Variants of a Nanobody against a Fido Domain-Containing Protein

The target is a Fido domain-containing protein from the Microgenomates group. Residues are numbered sequentially along each chain.

Target sequence: MNDIQFLSIEEVVIIHEKMIAIGGGASDILNIDLLHASVERPRAMFGGTYVYISIFDMAAALIQSLVKNHPFLDGNKRTAFFSGMRFLEINGHQLSANREEIVTFIVSIDQDNLSIEKISQWLSQRAHKQA

Starting nanobody: QVQLQESGGGLVQAGDSLRLSCTTSGSLDSLFNVGWFRQAPGEEREFGASIRFLGSTNYADSVKGRFTISRDNAKNTVYLQMNSLKAEDTAVYYCAARDDFIILRRDDADYWGQGTQVTVSS

Folding the sequences together gives this model.
Amino acid sequence: MNDIQFLSIEEVVIIHEKMIAIGGGASDILNIDLLHASVERPRAMFGGTYVYISIFDMAAALIQSLVKNHPFLDGNKRTAFFSGMRFLEINGHQLSANREEIVTFIVSIDQDNLSIEKISQWLSQRAHKQA
Amino acid sequence: QVQLQESGGGLVQAGDSLRLSCTTSGSLDSLFNVGWFRQAPGEEREFGASIRFLGSTNYADSVKGRFTISRDNAKNTVYLQMNSLKAEDTAVYYCAARDDFIILRRDDADYWGQGTQVTVSS
Repeated sequence: MNDIQFLSIEEVVIIHEKMIAIGGGASDILNIDLLHASVERPRAMFGGTYVYISIFDMAAALIQSLVKNHPFLDGNKRTAFFSGMRFLEINGHQLSANREEIVTFIVSIDQDNLSIEKISQWLSQRAHKQA
Repeated sequence: QVQLQESGGGLVQAGDSLRLSCTTSGSLDSLFNVGWFRQAPGEEREFGASIRFLGSTNYADSVKGRFTISRDNAKNTVYLQMNSLKAEDTAVYYCAARDDFIILRRDDADYWGQGTQVTVSS
């Protein structure tokens, strides 16, 4: 597990702006400190080792944190999913899923309180290495 | 319905560059996967390149390093910059799009343009 690329807070804000432009809602940030915490979660380390062992666990941590911490006024679930998707892309994996699968998954993260493990599994099952 | 309009094809010599444009009738923001396929005479249509909503790209091995796909959402346009063109690149080039995140590498896109001819002479 070497040379992991992480999203910046600026990149997540840009994704959020795109989600609001497409789907509507307010663009306000409710809690900048929780946004920072959410964006930083994938890089968490203990004893010099990443807490989240795979890029799929890291993407899942990013997604779950953005959903649970709710740092934006609107668009938290959409921003969470697409930030996770972008994180995987910059680390060499593209998700392949249709619109219905994505909508069902995004809704379930919050409604069913999905664990890191379940989010990670959903992502890994649909990920393809970039050729 | 989304309409895709290709432009920029033409006749060029080997080694030249050419830029194709694909303009969409609706907002490019709603097209999560856009790409280019090509069809040489007597052959099946084959994948060339694609770009996803957040900027990730894929290239066929035959064009990797020579072709660059990019998108300009403000202009509702996807570009294919083709450098170091070869006679083998002669084909009709089709813009194609999906409005989901299924990987665009197969001949199964939701929307197709009418094509633009690129001819590369020796």

Structures and binding effects alike in this document were computed, not measured in a laboratory.

1. The first variant combined Phe32Leu/Ser56Leu. In the starting nanobody, Phe32 in CDR1 made only slight contact with the target's Arg99, while Ser56 in CDR2 packed against Glu89 and hydrogen-bonded to Gln94 and Gln130. It would seem, from the predictions, that Phe32Leu/Ser56Leu left affinity for the target about where it was, and the starting design remained the current lead. Leu56 packed against Glu89, Gln94 and Gln130, whereas Leu32 had no lasting contact. Leucine cannot hydrogen-bond through its side chain, so the added packing at 56 may have offset the lost polar contacts.

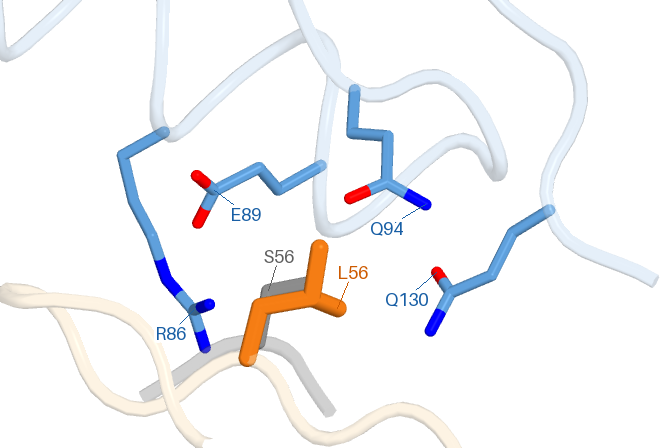
Ser56Leu, with the old side chain in gray, the new one in orange and the target's Arg86, Glu89, Gln94 and Gln130 in blue. Here and below, any dashes link polar atoms that lie close in one sampled model; the text counts only contacts that most of the models share.

2. The next change, Arg52His, was in CDR2. The Arg52 side chain packed against the target's Gln94 and hydrogen-bonded to the backbone of Leu95. Modeling suggested that, upon Arg52His, the binder lost much of its affinity for the target, and the change was dropped. The model no longer placed the binder with confidence, so no new contacts can be described. Histidine is shorter than arginine and usually carries less positive charge, which probably left it a poor substitute.

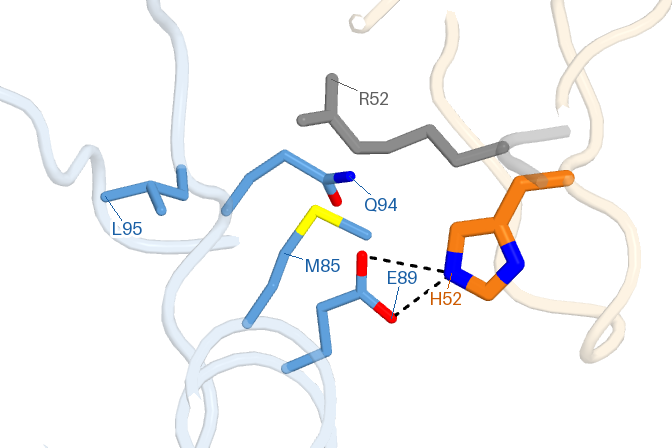
Arg52His, shown with the target's Met85, Glu89, Gln94 and Leu95.

3. Arg52Asp altered the same residue, with the same contacts to Gln94 and Leu95 at stake. In the Arg52Asp variant, the bond with the target was predicted to be far weaker than in the current lead, which stayed as it was. Again the binder had no reliable placement. Aspartate is short and negatively charged where arginine is long and positive, so the loss plausibly reflects both differences.

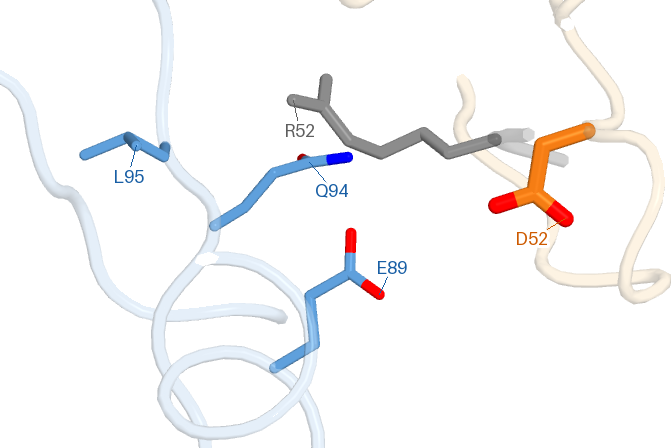
Arg52Asp, shown with the target's Glu89, Gln94 and Leu95.

4. Ser56Ala/Ile102Val paired a CDR2 change with one in CDR3. Ser56 packed against Glu89 and hydrogen-bonded to Gln94 and Gln130; the binder's Ile102 shared a backbone-to-backbone hydrogen bond with the target's Ala97 and packed against Ala97 and Asn98. Relative to the current lead, Ser56Ala/Ile102Val was predicted to strengthen the association with the target, and both changes were carried forward. Ala56 packed against Glu89 and Gln94, and Val102 kept its backbone bond to Ala97 and its packing on Asn98. The backbone of Thr57 now bonded to Gln94 rather than Gln130. These contacts do not plainly explain the gain, nor do they show which change supplied it.

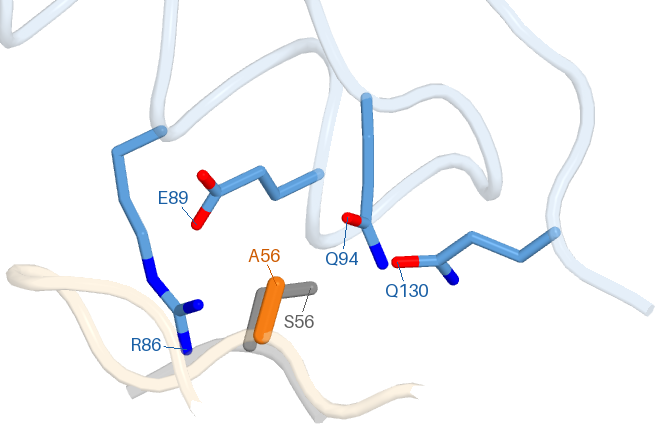
Ser56Ala, shown with the target's Arg86, Glu89, Gln94 and Gln130.

5. Leu54Tyr tested another CDR2 residue. Leu54 packed against the target's Phe82 and Arg86, and its backbone hydrogen-bonded to Arg86. In our computational screen, Leu54Tyr was predicted to weaken binding severely, and Leu54 was kept. No dependable pose emerged for the variant. Tyrosine brings a polar hydroxyl to a site partly lined by the nonpolar Phe82, a possible source of the loss.

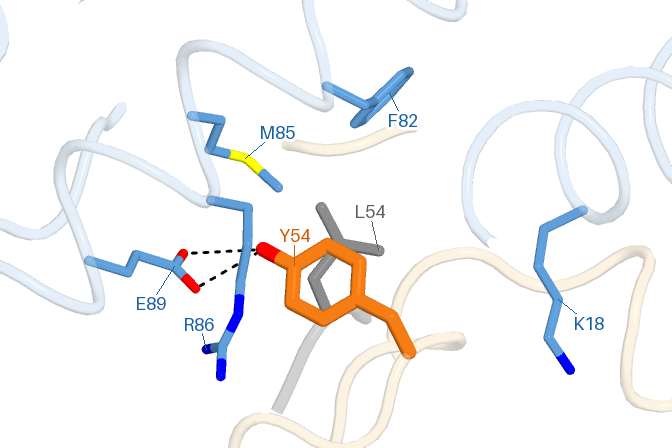
Leu54Tyr, shown with the target's Lys18, Phe82, Met85, Arg86 and Glu89.

6. Asp100Leu moved to CDR3, where Asp100 packed against the target's Asn98. Under Asp100Leu, the interface with the target was predicted to become much weaker, and the current lead was unchanged. The model could not settle the variant's position. Leucine replaces a charged, polar side chain with a nonpolar one, which may suit the neighborhood of polar Asn98 poorly.

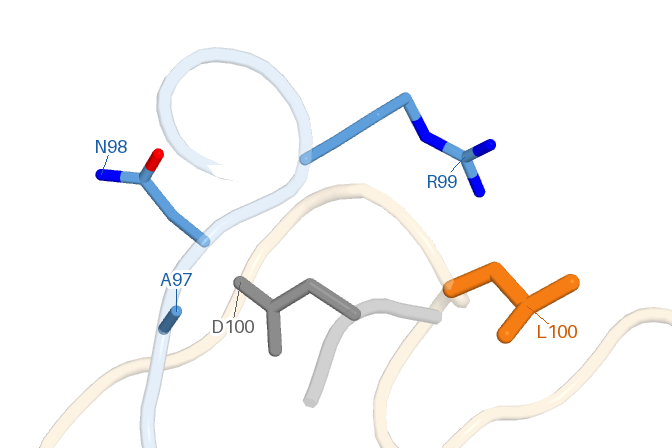
Asp100Leu, laid onto the earlier design's pose, with the target's Ala97, Asn98 and Arg99.

7. Ala56Arg returned to position 56, where Ala56 packed against the target's Glu89 and Gln94. It would seem, from the modelling, that Ala56Arg left affinity for the target far lower, so alanine stayed. The binder's placement became uncertain. Arginine's charge might have been expected to attract Glu89, yet any such benefit evidently did not prevail. Since the bulky Leu56 had been tolerated, size alone is an incomplete explanation; arginine's length and charge together may be the difficulty.

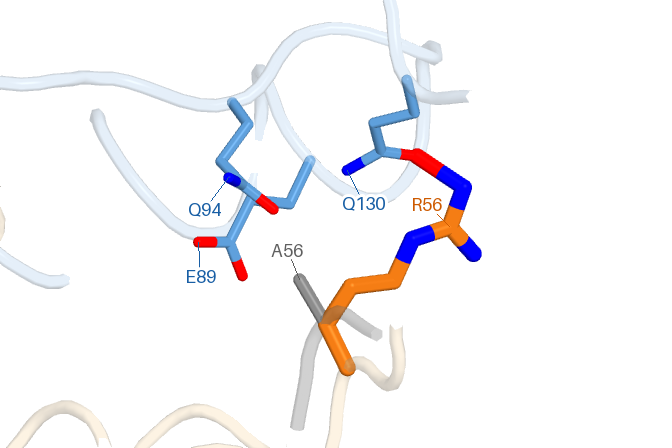
Ala56Arg, shown with the target's Glu89, Gln94 and Gln130.

8. Asp100Leu/Phe101Gly changed two neighbors in CDR3. Asp100 packed against Asn98; Phe101 packed against the target's Phe82, Met85 and Ile102 and shared a backbone-to-backbone hydrogen bond with Ala97. Modeling suggested that, upon Asp100Leu/Phe101Gly, the binder lost much of its affinity for the target, and neither change was kept. No trustworthy pose was available. Glycine has no side chain with which to replace phenylalanine's packing, but Asp100Leu alone had already brought a large predicted loss, so the share due to position 101 is unknown.

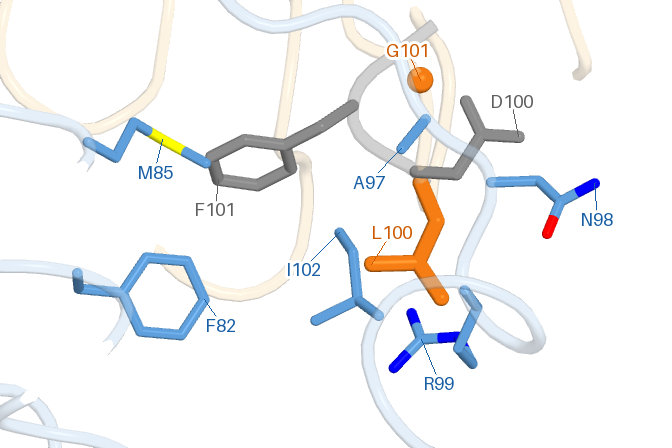
Asp100Leu/Phe101Gly, laid onto the earlier design's pose, with the target's Phe82, Met85, Ala97, Asn98, Arg99 and Ile102.

9. Leu54Phe revisited position 54, where Leu54 still packed against Phe82 and Arg86 and made its backbone bond to Arg86. In the Leu54Phe variant, the bond with the target was predicted to be stronger than in the current lead, and the change was carried forward. Phe54 packed against Ile15, Phe82, Met85 and Arg86, though the backbone bond was no longer seen. The binder's Phe32 also came to pack against Phe82. Phenylalanine is aromatic like tyrosine but lacks the hydroxyl, so wider nonpolar contact is a reasonable explanation.

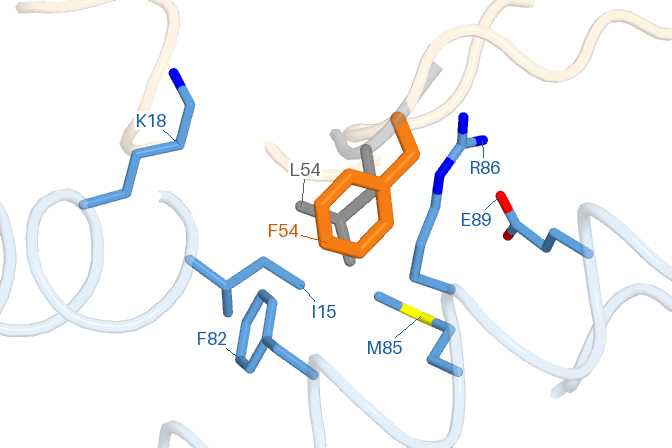
Leu54Phe, shown with the target's Ile15, Lys18, Phe82, Met85, Arg86 and Glu89.

10. Val102Ile restored the starting residue at position 102. Val102 shared a backbone-to-backbone hydrogen bond with Ala97 and packed against Ala97 and Asn98. Relative to the current lead, Val102Ile was predicted to leave the association with the target essentially unaltered, and valine was retained. Ile102 made the same contacts. The two side chains are both nonpolar and differ little in size, which probably makes them interchangeable here.

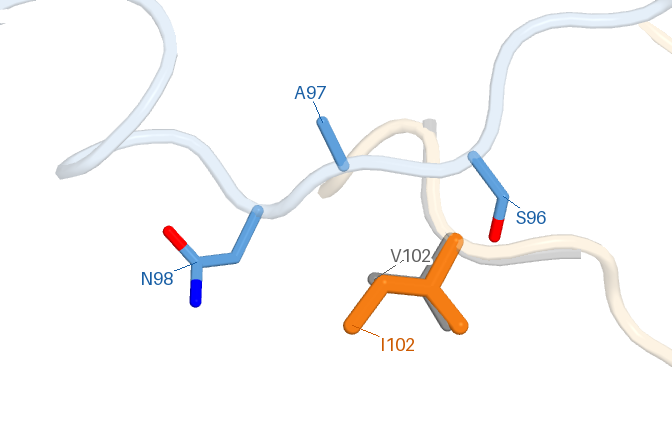
Val102Ile, shown with the target's Ser96, Ala97 and Asn98.

11. Phe54Gln replaced the residue that packed against the target's Ile15, Phe82, Met85 and Arg86. In our computational screen, Phe54Gln was predicted to weaken binding severely, and Phe54 stayed. The variant's pose was not reliable. Glutamine is polar and lacks an aromatic ring, so it is likely a poor match for the nonpolar residues at this site.

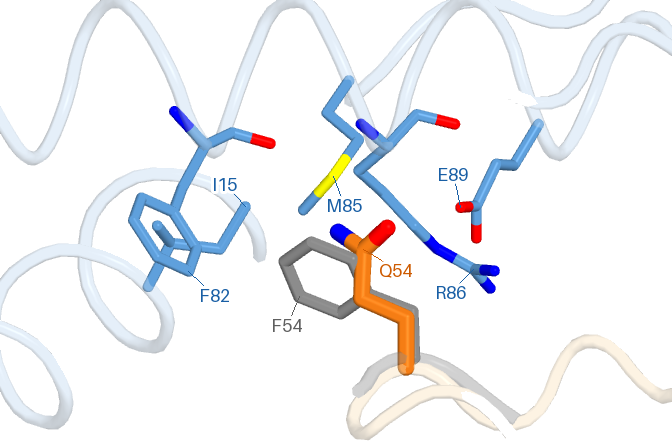
Phe54Gln, laid onto the earlier design's pose, with the target's Ile15, Phe82, Met85, Arg86 and Glu89.

12. Arg52Lys/Asp99Ser joined CDR2 and CDR3 changes. In the current lead, Arg52 formed a salt bridge with Glu89, packed against Gln94 and hydrogen-bonded to the backbone of Leu95; the backbone of Asp99 hydrogen-bonded to the target's Arg99. Under Arg52Lys/Asp99Ser, the interface with the target was predicted to become much weaker, and neither change was adopted. The contacts could not be modelled with confidence. Lysine keeps the positive charge, so charge at position 52 may not be sufficient, but the loss cannot be divided between the two changes.

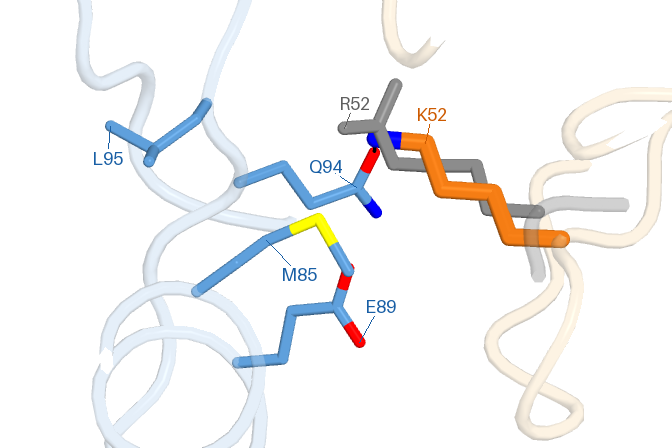
Arg52Lys, shown with the target's Met85, Glu89, Gln94 and Leu95.

13. Phe32Met changed the CDR1 residue that packed against the target's Phe82. It would seem, from the predictions, that Phe32Met left affinity for the target about where it was, and Phe32 was retained. Met32 also packed against Phe82. Both side chains are large and nonpolar, which may be all that this contact requires.

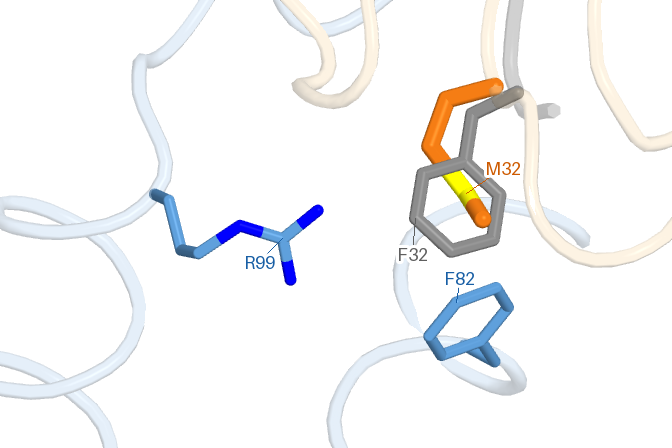
Phe32Met, shown with the target's Phe82 and Arg99.

14. Phe54His/Asp100Thr altered one residue in each of two loops. Phe54 packed against Ile15, Phe82, Met85 and Arg86, and Asp100 against Asn98 and Arg99. Modeling suggested that, upon Phe54His/Asp100Thr, the binder lost much of its affinity for the target, and the current lead stood. Its placement was again unresolved. Histidine is more polar than phenylalanine, and threonine lacks aspartate's negative charge; either difference, or both, could be responsible.

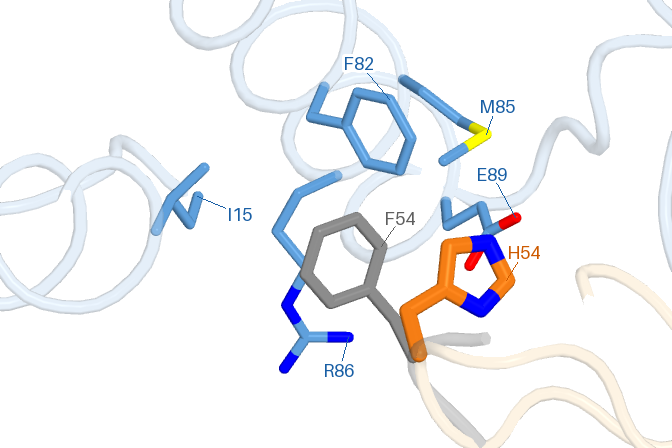
Phe54His, laid onto the earlier design's pose, with the target's Ile15, Phe82, Met85, Arg86 and Glu89.

15. Phe53Tyr/Phe54Asp changed adjacent CDR2 residues. Phe53 packed against the target's Lys18, Met19, Ile22 and Phe82, while Phe54 packed against Ile15, Phe82, Met85 and Arg86. In the Phe53Tyr/Phe54Asp variant, the bond with the target was predicted to be far weaker than in the current lead, and both phenylalanines were kept. No firm pose was obtained. A charged aspartate among largely nonpolar residues is a likely contributor, but the effect of Phe53Tyr was not isolated.

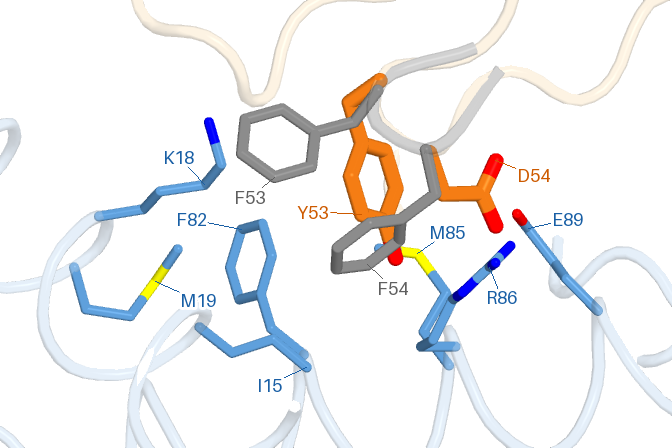
Phe53Tyr/Phe54Asp, laid onto the earlier design's pose, with the target's Ile15, Lys18, Met19, Phe82, Met85, Arg86 and Glu89.

The best design overall was therefore the variant from paragraph 9, which carries Leu54Phe, Ser56Ala and Ile102Val. Its predicted binding was far stronger than that of the starting nanobody.

Final nanobody: QVQLQESGGGLVQAGDSLRLSCTTSGSLDSLFNVGWFRQAPGEEREFGASIRFFGATNYADSVKGRFTISRDNAKNTVYLQMNSLKAEDTAVYYCAARDDFVILRRDDADYWGQGTQVTVSS

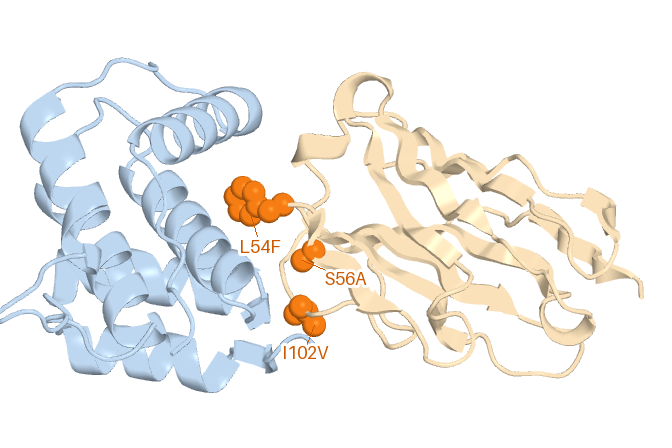
The whole final complex, with the target in pale blue, the binder in pale orange and the side chains that differ from the start as orange spheres.

What this target wants from a binder

The predictions favor a nonpolar CDR2 contact flanked by specific polar ones. At position 54, phenylalanine was preferred to leucine, reaching the target's Ile15, Phe82, Met85 and Arg86. Tyrosine and glutamine were strongly disfavored there; histidine and aspartate also appeared in failing variants, but only alongside other changes. Phe53 supplies further nonpolar packing, though its own importance was not isolated.

Position 52 favors arginine, which can engage Glu89, Gln94 and the backbone of Leu95. Histidine and aspartate are best avoided, and lysine remains doubtful because it was tested only with Asp99Ser. Position 56 appears to suit a small alanine. Leucine was tolerated in place of serine, together with Phe32Leu, but arginine was not tolerated in place of alanine.

In CDR3, the predictions favor keeping Asp100 beside Asn98 and Arg99, and avoiding leucine there; threonine was not tested alone. Phe101 packs against Phe81, Phe82 and Met85, but its value was never tested separately. Position 102 accepts valine or isoleucine, both of which keep the backbone bond to Ala97. Position 32 is similarly permissive toward phenylalanine or methionine. Because valine and isoleucine performed alike in the later lead, the earlier gain from Ser56Ala/Ile102Val may owe more to alanine, although that change was never tested by itself.